# Tuning a nanobody against Methanohalophilus GAR1

The target is GAR1 from Methanohalophilus, a subunit of the H/ACA ribonucleoprotein complex. The site combines a helix and its adjoining loop with a strand and the loop that follows it.

Target sequence: MKRLGTVSSIDGQGKLVIRAAEGLTSGSLKDLPRIGSVVMDQKVKRIGKVSSVIGPVSSPYVVVKVAKSVSFSELKACVNQKLYVK

Starting nanobody: QVQLQESGGGLVQAGGSLRLSCAASGSISNIFFMGWYRQAPGKEREFVAGIILEDILNYADSVKGRFTISRDNAKNTVYLQMNSLKPEDTAVYYCAVEIYTLTGGYIIITEDNQYWGQGTQVTVSS

Predicted starting complex, target first:
């Protein structure tokens, strides 16, 4: 698993907004996560899928569409937690 | 708008080979990813092989050493050479393209810039 970053917030549509891990891109497009990549927590539980990558290439935000299987309490628990892509 | 057309599928005996092609047309710029997925009946669509940007090749473990992906940038066409085919490779193969926008160091990649072909059937008989 590759570290994606830390969840900074939940947006108005219930998506997780992740500040990319330092060094994720190194300023290179090749290191950006692909749309639809499966996102997991530290326990390898599926949280959702990447829906957007937006921002400066060196420090982007990654937006995650949360899986329907994730409860609202689990979603709130993700804030300030590290998430990963496969 | 980007339109994708797959070709090259068909019926082949186990151990045989096929070559898939996918031609992209329309408003094509800044290709982030171009490659192939497949879906067998009753299974989820799975990644097969792809090219990130112009030169980073990725393969699913199940096809490494048997499949080769390549791209003709002038024609916006990606090819999948499939050798040593097995019945387990039987599926509908879909071409996929992701494009990005980059302005002033600001990147935008969203689901709205992800495009799919209609699929081409590959059937490998024993």
């Amino acid at each position: 698993m590759k570290r994606l970053g830390t969840v900074s917030s939940i947006d108005g549509q219930g998506k997780l907004v992740i500040r990319a891990a330092e060094g994720l891109t190194s300023g290179s497009l090749k290191d950006l996560p692909r749309i639809g990549s499966v996102v997991m927590d530290q326990k390898v539980k599926r949280i959702g899928k990447v829906s957007s990558v937006i921002g400066p290439v060196s420090s982007p935000y990654v937006v995650v569409k949360v899986a329907k299987s994730v409860s609202f309490s689990e979603l709130k628990a993700c804030v300030n937690q590290k998430l990963y892509v496969k | 708008q980007v339109q994708l057309q797959e070709s090259g599928g068909g019926l082949v005996q186990a151990g045989g080979s096929l070559r898939l092609s996918c031609a992209a047309s329309g408003s094509i710029s800044n290709i982030f990813f171009m490659g192939w997925y497949r879906q067998a009946p009753g299974k989820e669509r799975e990644f097969v092989a792809g090219i990130i940007l112009e030169d980073i090749l990725n393969y699913a473990d199940s096809v490494k050493g048997r499949f080769t992906i390549s791209r003709d940038n002038a024609k916006n066409t990606v090819y999948l050479q499939m050798n040593s085919l097995k019945p387990e490779d039987t599926a509908v193969y879909y071409c996929a393209v992701e494009i990005y926008t980059l302005t002033g160091g600001y990147i935008i990649i969203t689901e709205d810039n992800q495009y799919w072909g209609q699929g081409t059937q590959v059937t490998v008989s024993s």

Numbering runs sequentially along each chain, without an antibody scheme. All structures and outcomes here are computed predictions about the interface, not measurements. Each round mutates the working design, meaning the best one so far.

## CDR1 and the CDR3 strand

Round 1 makes F33H in CDR1, where Phe33 rests against target Arg34. The predicted effect on the binder's hold: tighter. His33 keeps that contact, and binder Phe32 picks up target Pro33. A smaller, more polar ring may suit the charged neighbour better. The mutation is kept.

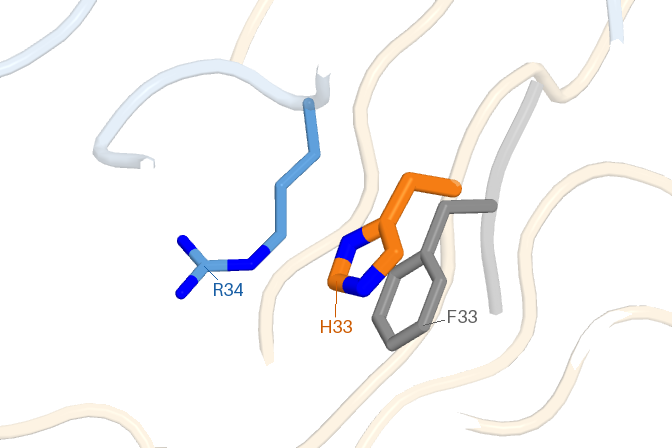
F33H beside target Arg34, with the old side chain gray, the new one orange and target residues blue. In every panel, a dashed line is a polar contact in that particular model; the text follows the consensus of the predictions, so the two can differ.

Round 2 tries I107L in CDR3. Ile107 touches target Leu29, Leu32 and Val57 and shares a backbone hydrogen bond with Gly55. After this mutation, the nanobody is predicted to bind tighter. Leu107 gives up only Leu32. Binder Phe32 trades target Arg34 for Leu29, and binder Leu102 reaches target Val57, so moving the branch point may help neighbours settle. Leu107 is carried forward.

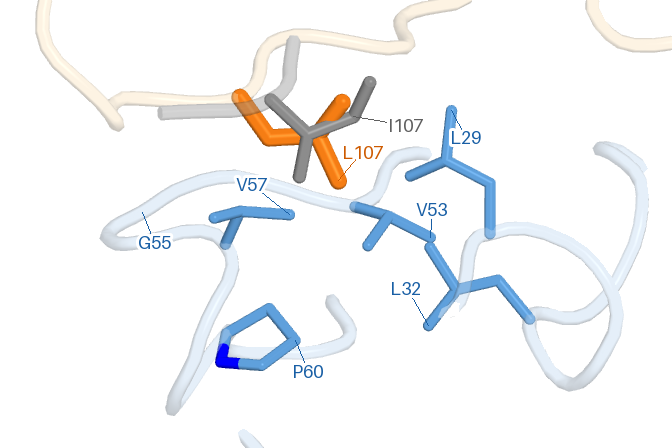
I107L among target Leu29, Leu32, Gly55 and Val57.

Round 3, F32Y, adds a hydroxyl to a ring lying against target Leu29, Leu32 and Pro33. The modelled result is a far poorer binder than the working design. Tyr32 hydrogen-bonds to the backbones of target Leu29 and Leu32, but packs only against Leu29. Even with added polar contacts to target Arg34 elsewhere, this apparently fails to repay the lost packing.

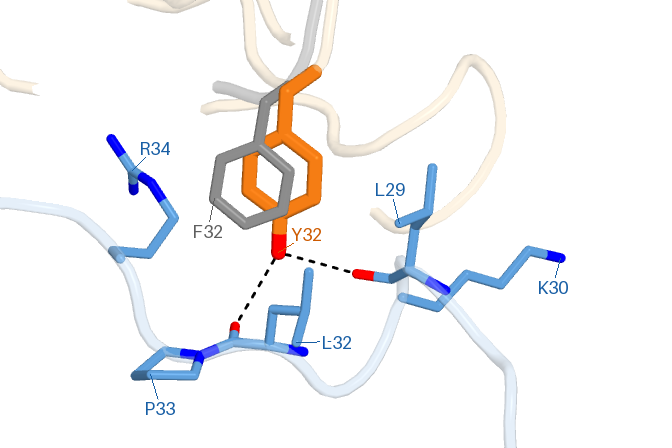
F32Y near target Leu29, Leu32, Pro33 and Arg34.

Round 4 is I109V. Ile109 contacts target Ile35 and Val53 and pairs with the Val53 backbone. The mutation greatly weakens predicted binding. No reliable pose emerges, though the shorter side chain may underfill this hydrophobic spot.

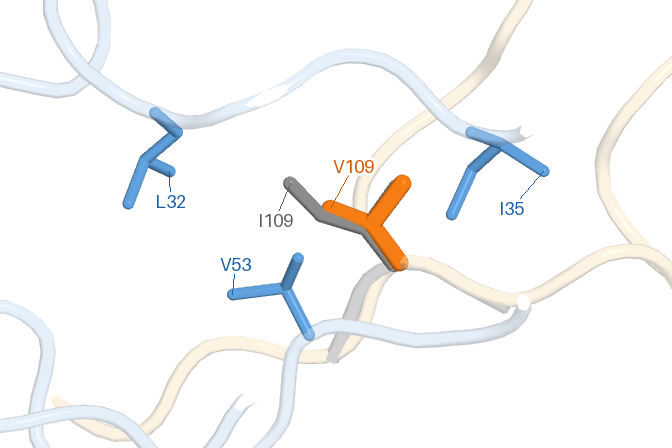
I109V with target Leu32, Ile35 and Val53.

Round 5 makes L107F, enlarging a residue that meets target Leu29 and Val57 and bonds to the Gly55 backbone. Against the working design, the computed outcome is a large loss. The binder cannot be placed with confidence; perhaps the ring is too bulky for a space that accepts leucine or isoleucine.

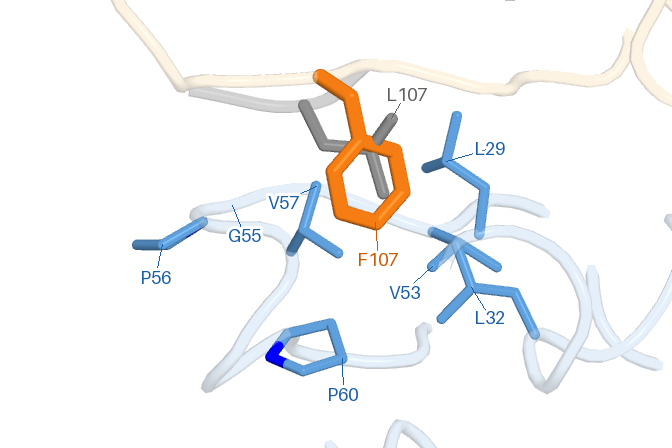
L107F among target Leu29, Leu32, Val53 and Val57.

## CDR3 around target Ile35 and Leu29

Round 6 brings Q114L, where Gln114 only grazes target Ile35. The expected effect on the hold: looser. Leu114 does settle against Ile35, but binder Asp55 loses its salt bridge to target Lys30, which may outweigh the added packing.

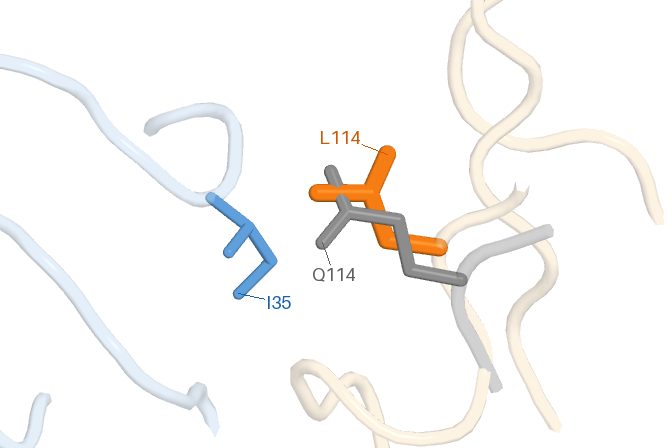
Q114L beside target Ile35.

Round 7, I109T, revisits the isoleucine lying on target Ile35 and Val53. With threonine, the nanobody is predicted to bind much more loosely. There is no trustworthy pose to inspect. Since nonpolar valine also fares badly, lost bulk could matter as well as added polarity.

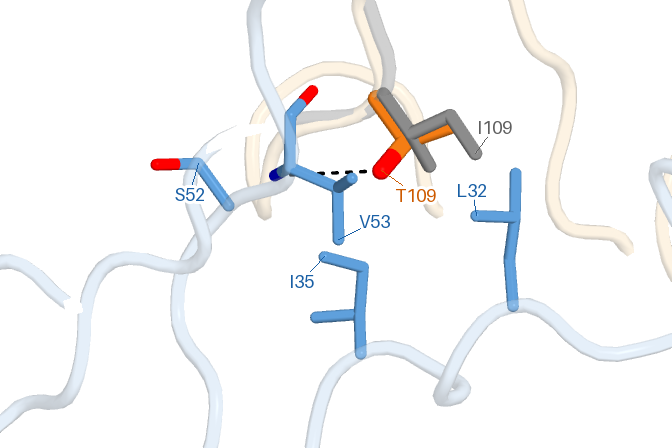
I109T with target Leu32, Ile35, Ser52 and Val53.

Round 8 tries Y100R, replacing a ring that leans on target Leu29. The prediction is a far poorer binder than the working design. Its placement is uncertain, but a flexible, charged side chain is plausibly a poor partner for leucine.

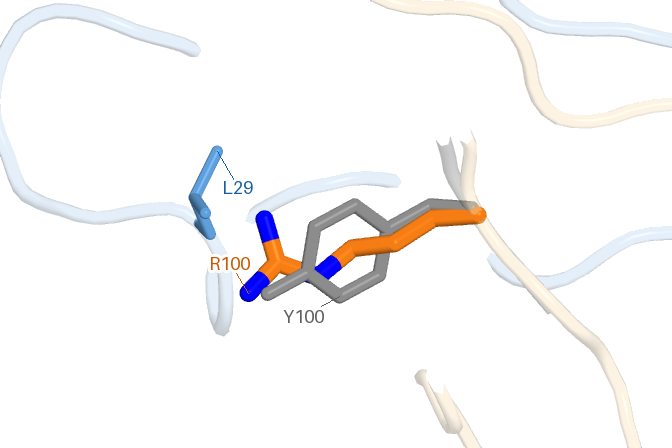
Y100R beside target Leu29.

Round 9 makes E98N. In the working design, Glu98 touches target Ile35 and hydrogen-bonds to its backbone. The mutation strengthens predicted binding and is kept. Asn98 hardly reaches Ile35, so contacts do not explain the gain. Removing a charge beside a hydrophobic residue is one possibility.

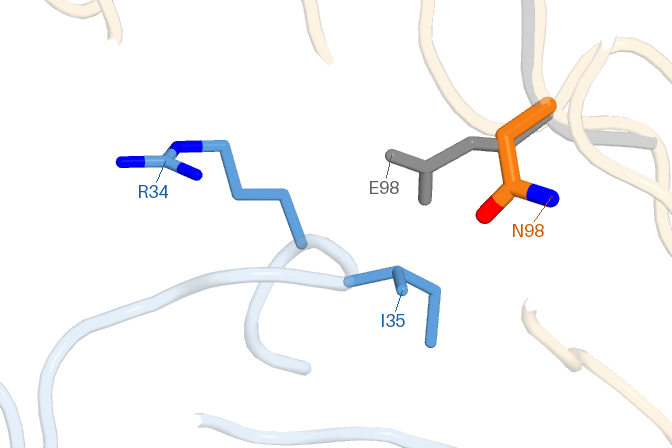
E98N near target Arg34 and Ile35.

## The target helix and the loop at Pro56

Round 10 tests L53T in CDR2, where Leu53 sits against target Leu29 and Lys30. The computed outcome is a large loss relative to the working design. Thr53 merely brushes Lys30, and the salt bridge from binder Asp55 disappears. Threonine is probably too short and polar to cover this patch.

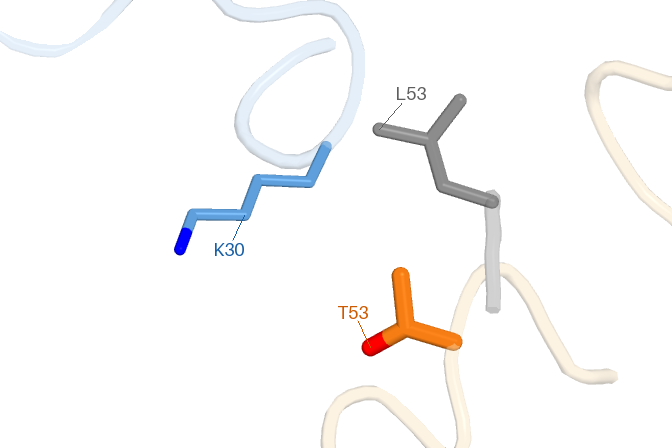
L53T near target Lys30, with the old binder laid onto the new pose.

Round 11 is Y106F, at a ring resting on target Gly55 and Pro56. The predicted hold is neither tighter nor looser, so Tyr106 stays. Phe106 keeps both contacts and adds target Ile54, while binder Ile52 leaves target Lys30. The hydroxyl looks dispensable.

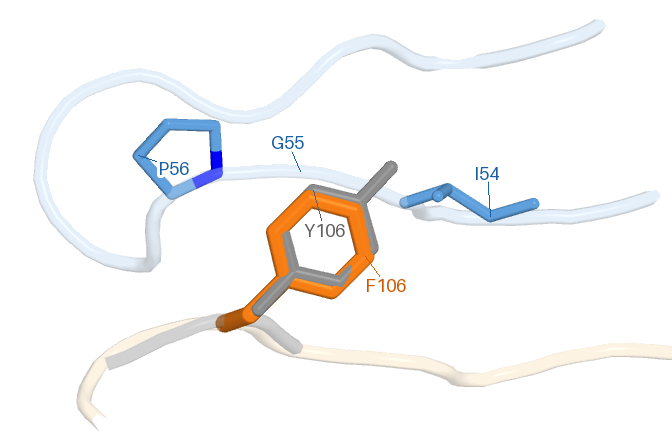
Y106F over target Ile54, Gly55 and Pro56.

Round 12, Y100L, returns to the tyrosine on target Leu29. Afterwards, the nanobody is expected to bind far more loosely. Leu100 scarcely meets Leu29, suggesting that hydrophobicity is not enough without the ring's reach.

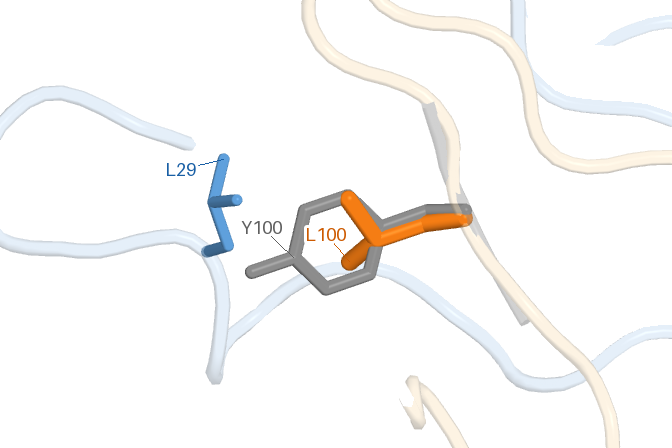
Y100L beside target Leu29.

Round 13 repeats Y100R, now alongside binder Asn98, again removing the ring from target Leu29. It is modelled as a much poorer binder than the working design. Arg100 finds no stable partner and the pose shifts: binder Phe32 moves from target Leu32 and Pro33 to Ser52 and Ile54, and binder His33 leaves target Arg34. Tyr100 may therefore help orient the nanobody.

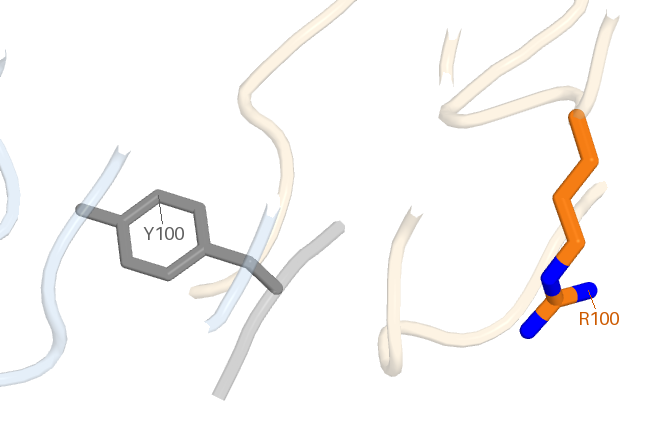
Y100R with the old binder laid onto the new pose and no target residue close enough to draw.

Round 14 tries L53F at the leucine touching target Leu29 and Lys30. This weakens predicted binding. Phe53 retains both contacts, but binder Tyr100 and Leu107 lose target Leu29, and binder Ile52 loses target Lys30. The larger ring seems to crowd its neighbours out.

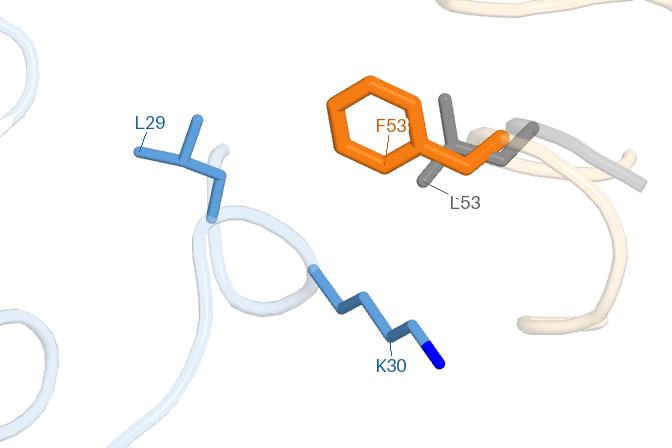
L53F against target Leu29 and Lys30.

Round 15 makes G105N, where Gly105 shares a backbone hydrogen bond with target Val57. The computed outcome is a wash, and Gly105 stays. Asn105 preserves the bond, although binder Leu102 slips off Val57. A backbone contact probably depends little on this side chain.

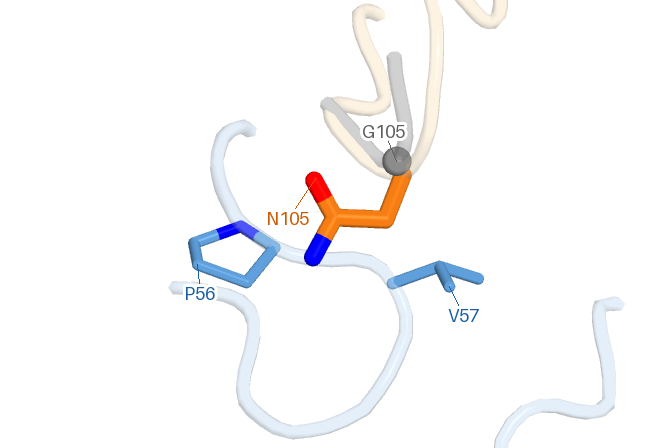
G105N near target Pro56 and Val57.

Round 16, Y106G, removes the ring covering target Gly55 and Pro56. The predicted effect on the hold: much looser. Gly106 only skims Gly55, and target Val57 loses both its bond to binder Gly105 and its packing with binder Leu107. Since phenylalanine is tolerated, the ring likely steadies this stretch of CDR3.

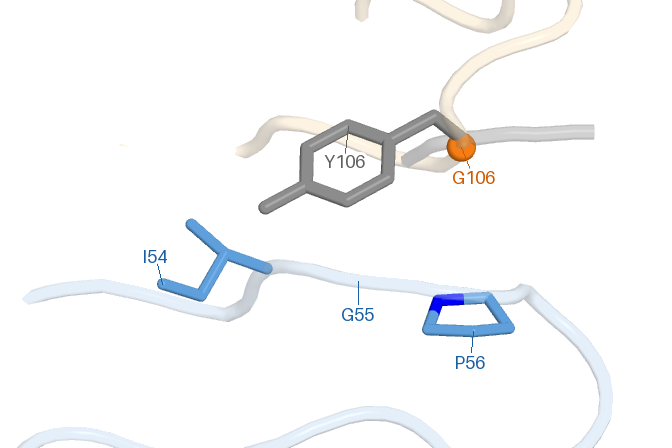
Y106G over target Ile54, Gly55 and Pro56.

Round 17 tests F32I at the ring contacting target Leu29, Leu32 and Pro33. After the swap, the nanobody is predicted to bind far more loosely. Ile32 retains only Leu29, and contacts gained elsewhere, including a hydrogen bond from binder Tyr37 to target Arg34, do not compensate. As with tyrosine, lost packing on target Leu32 and Pro33 is the likely cost.

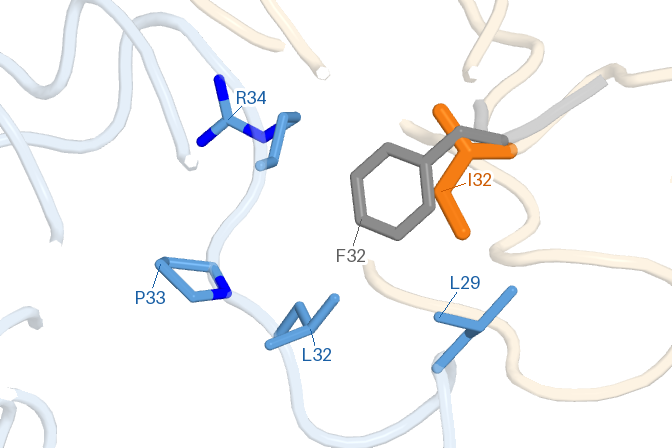
F32I near target Leu29, Leu32, Pro33 and Arg34.

## The interface as a whole

The best design is F33H/E98N/I107L, predicted to bind far better than the starting nanobody, with a confidently modelled interface.

Final sequence: QVQLQESGGGLVQAGGSLRLSCAASGSISNIFHMGWYRQAPGKEREFVAGIILEDILNYADSVKGRFTISRDNAKNTVYLQMNSLKPEDTAVYYCAVNIYTLTGGYLIITEDNQYWGQGTQVTVSS

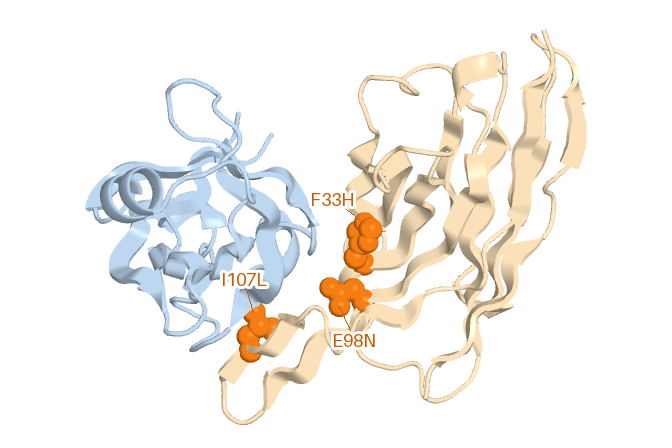
The final complex, with the target pale blue, the binder pale orange and the side chains of F33H/E98N/I107L as orange spheres.

The predictions favor a CDR3 that pairs with the target backbone, with binder Gly105, Leu107, Ile109 and Glu111 bonding to target Val57, Gly55, Val53 and Ser51, respectively. They also favor closely fitted hydrophobic side chains: binder Phe32, Leu53, Tyr100 and Leu107 around target Leu29, binder Ile109 against target Ile35 and Val53, and tyrosine or phenylalanine at binder position 106 over target Pro56. Near target Arg34 and Ile35, they prefer histidine at binder position 33 and neutral asparagine at 98. The salt bridge from binder Asp55 to target Lys30 looks worth preserving, though no mutation tests it directly.

On the binder, the predictions argue against shrinking positions 53, 100 or 109, stripping the ring from 106, putting phenylalanine at 53 or 107, placing arginine at 100 or leucine at 114, and replacing Phe32 with tyrosine or isoleucine. A new contact here seems to be worth little if it displaces packing that already fits.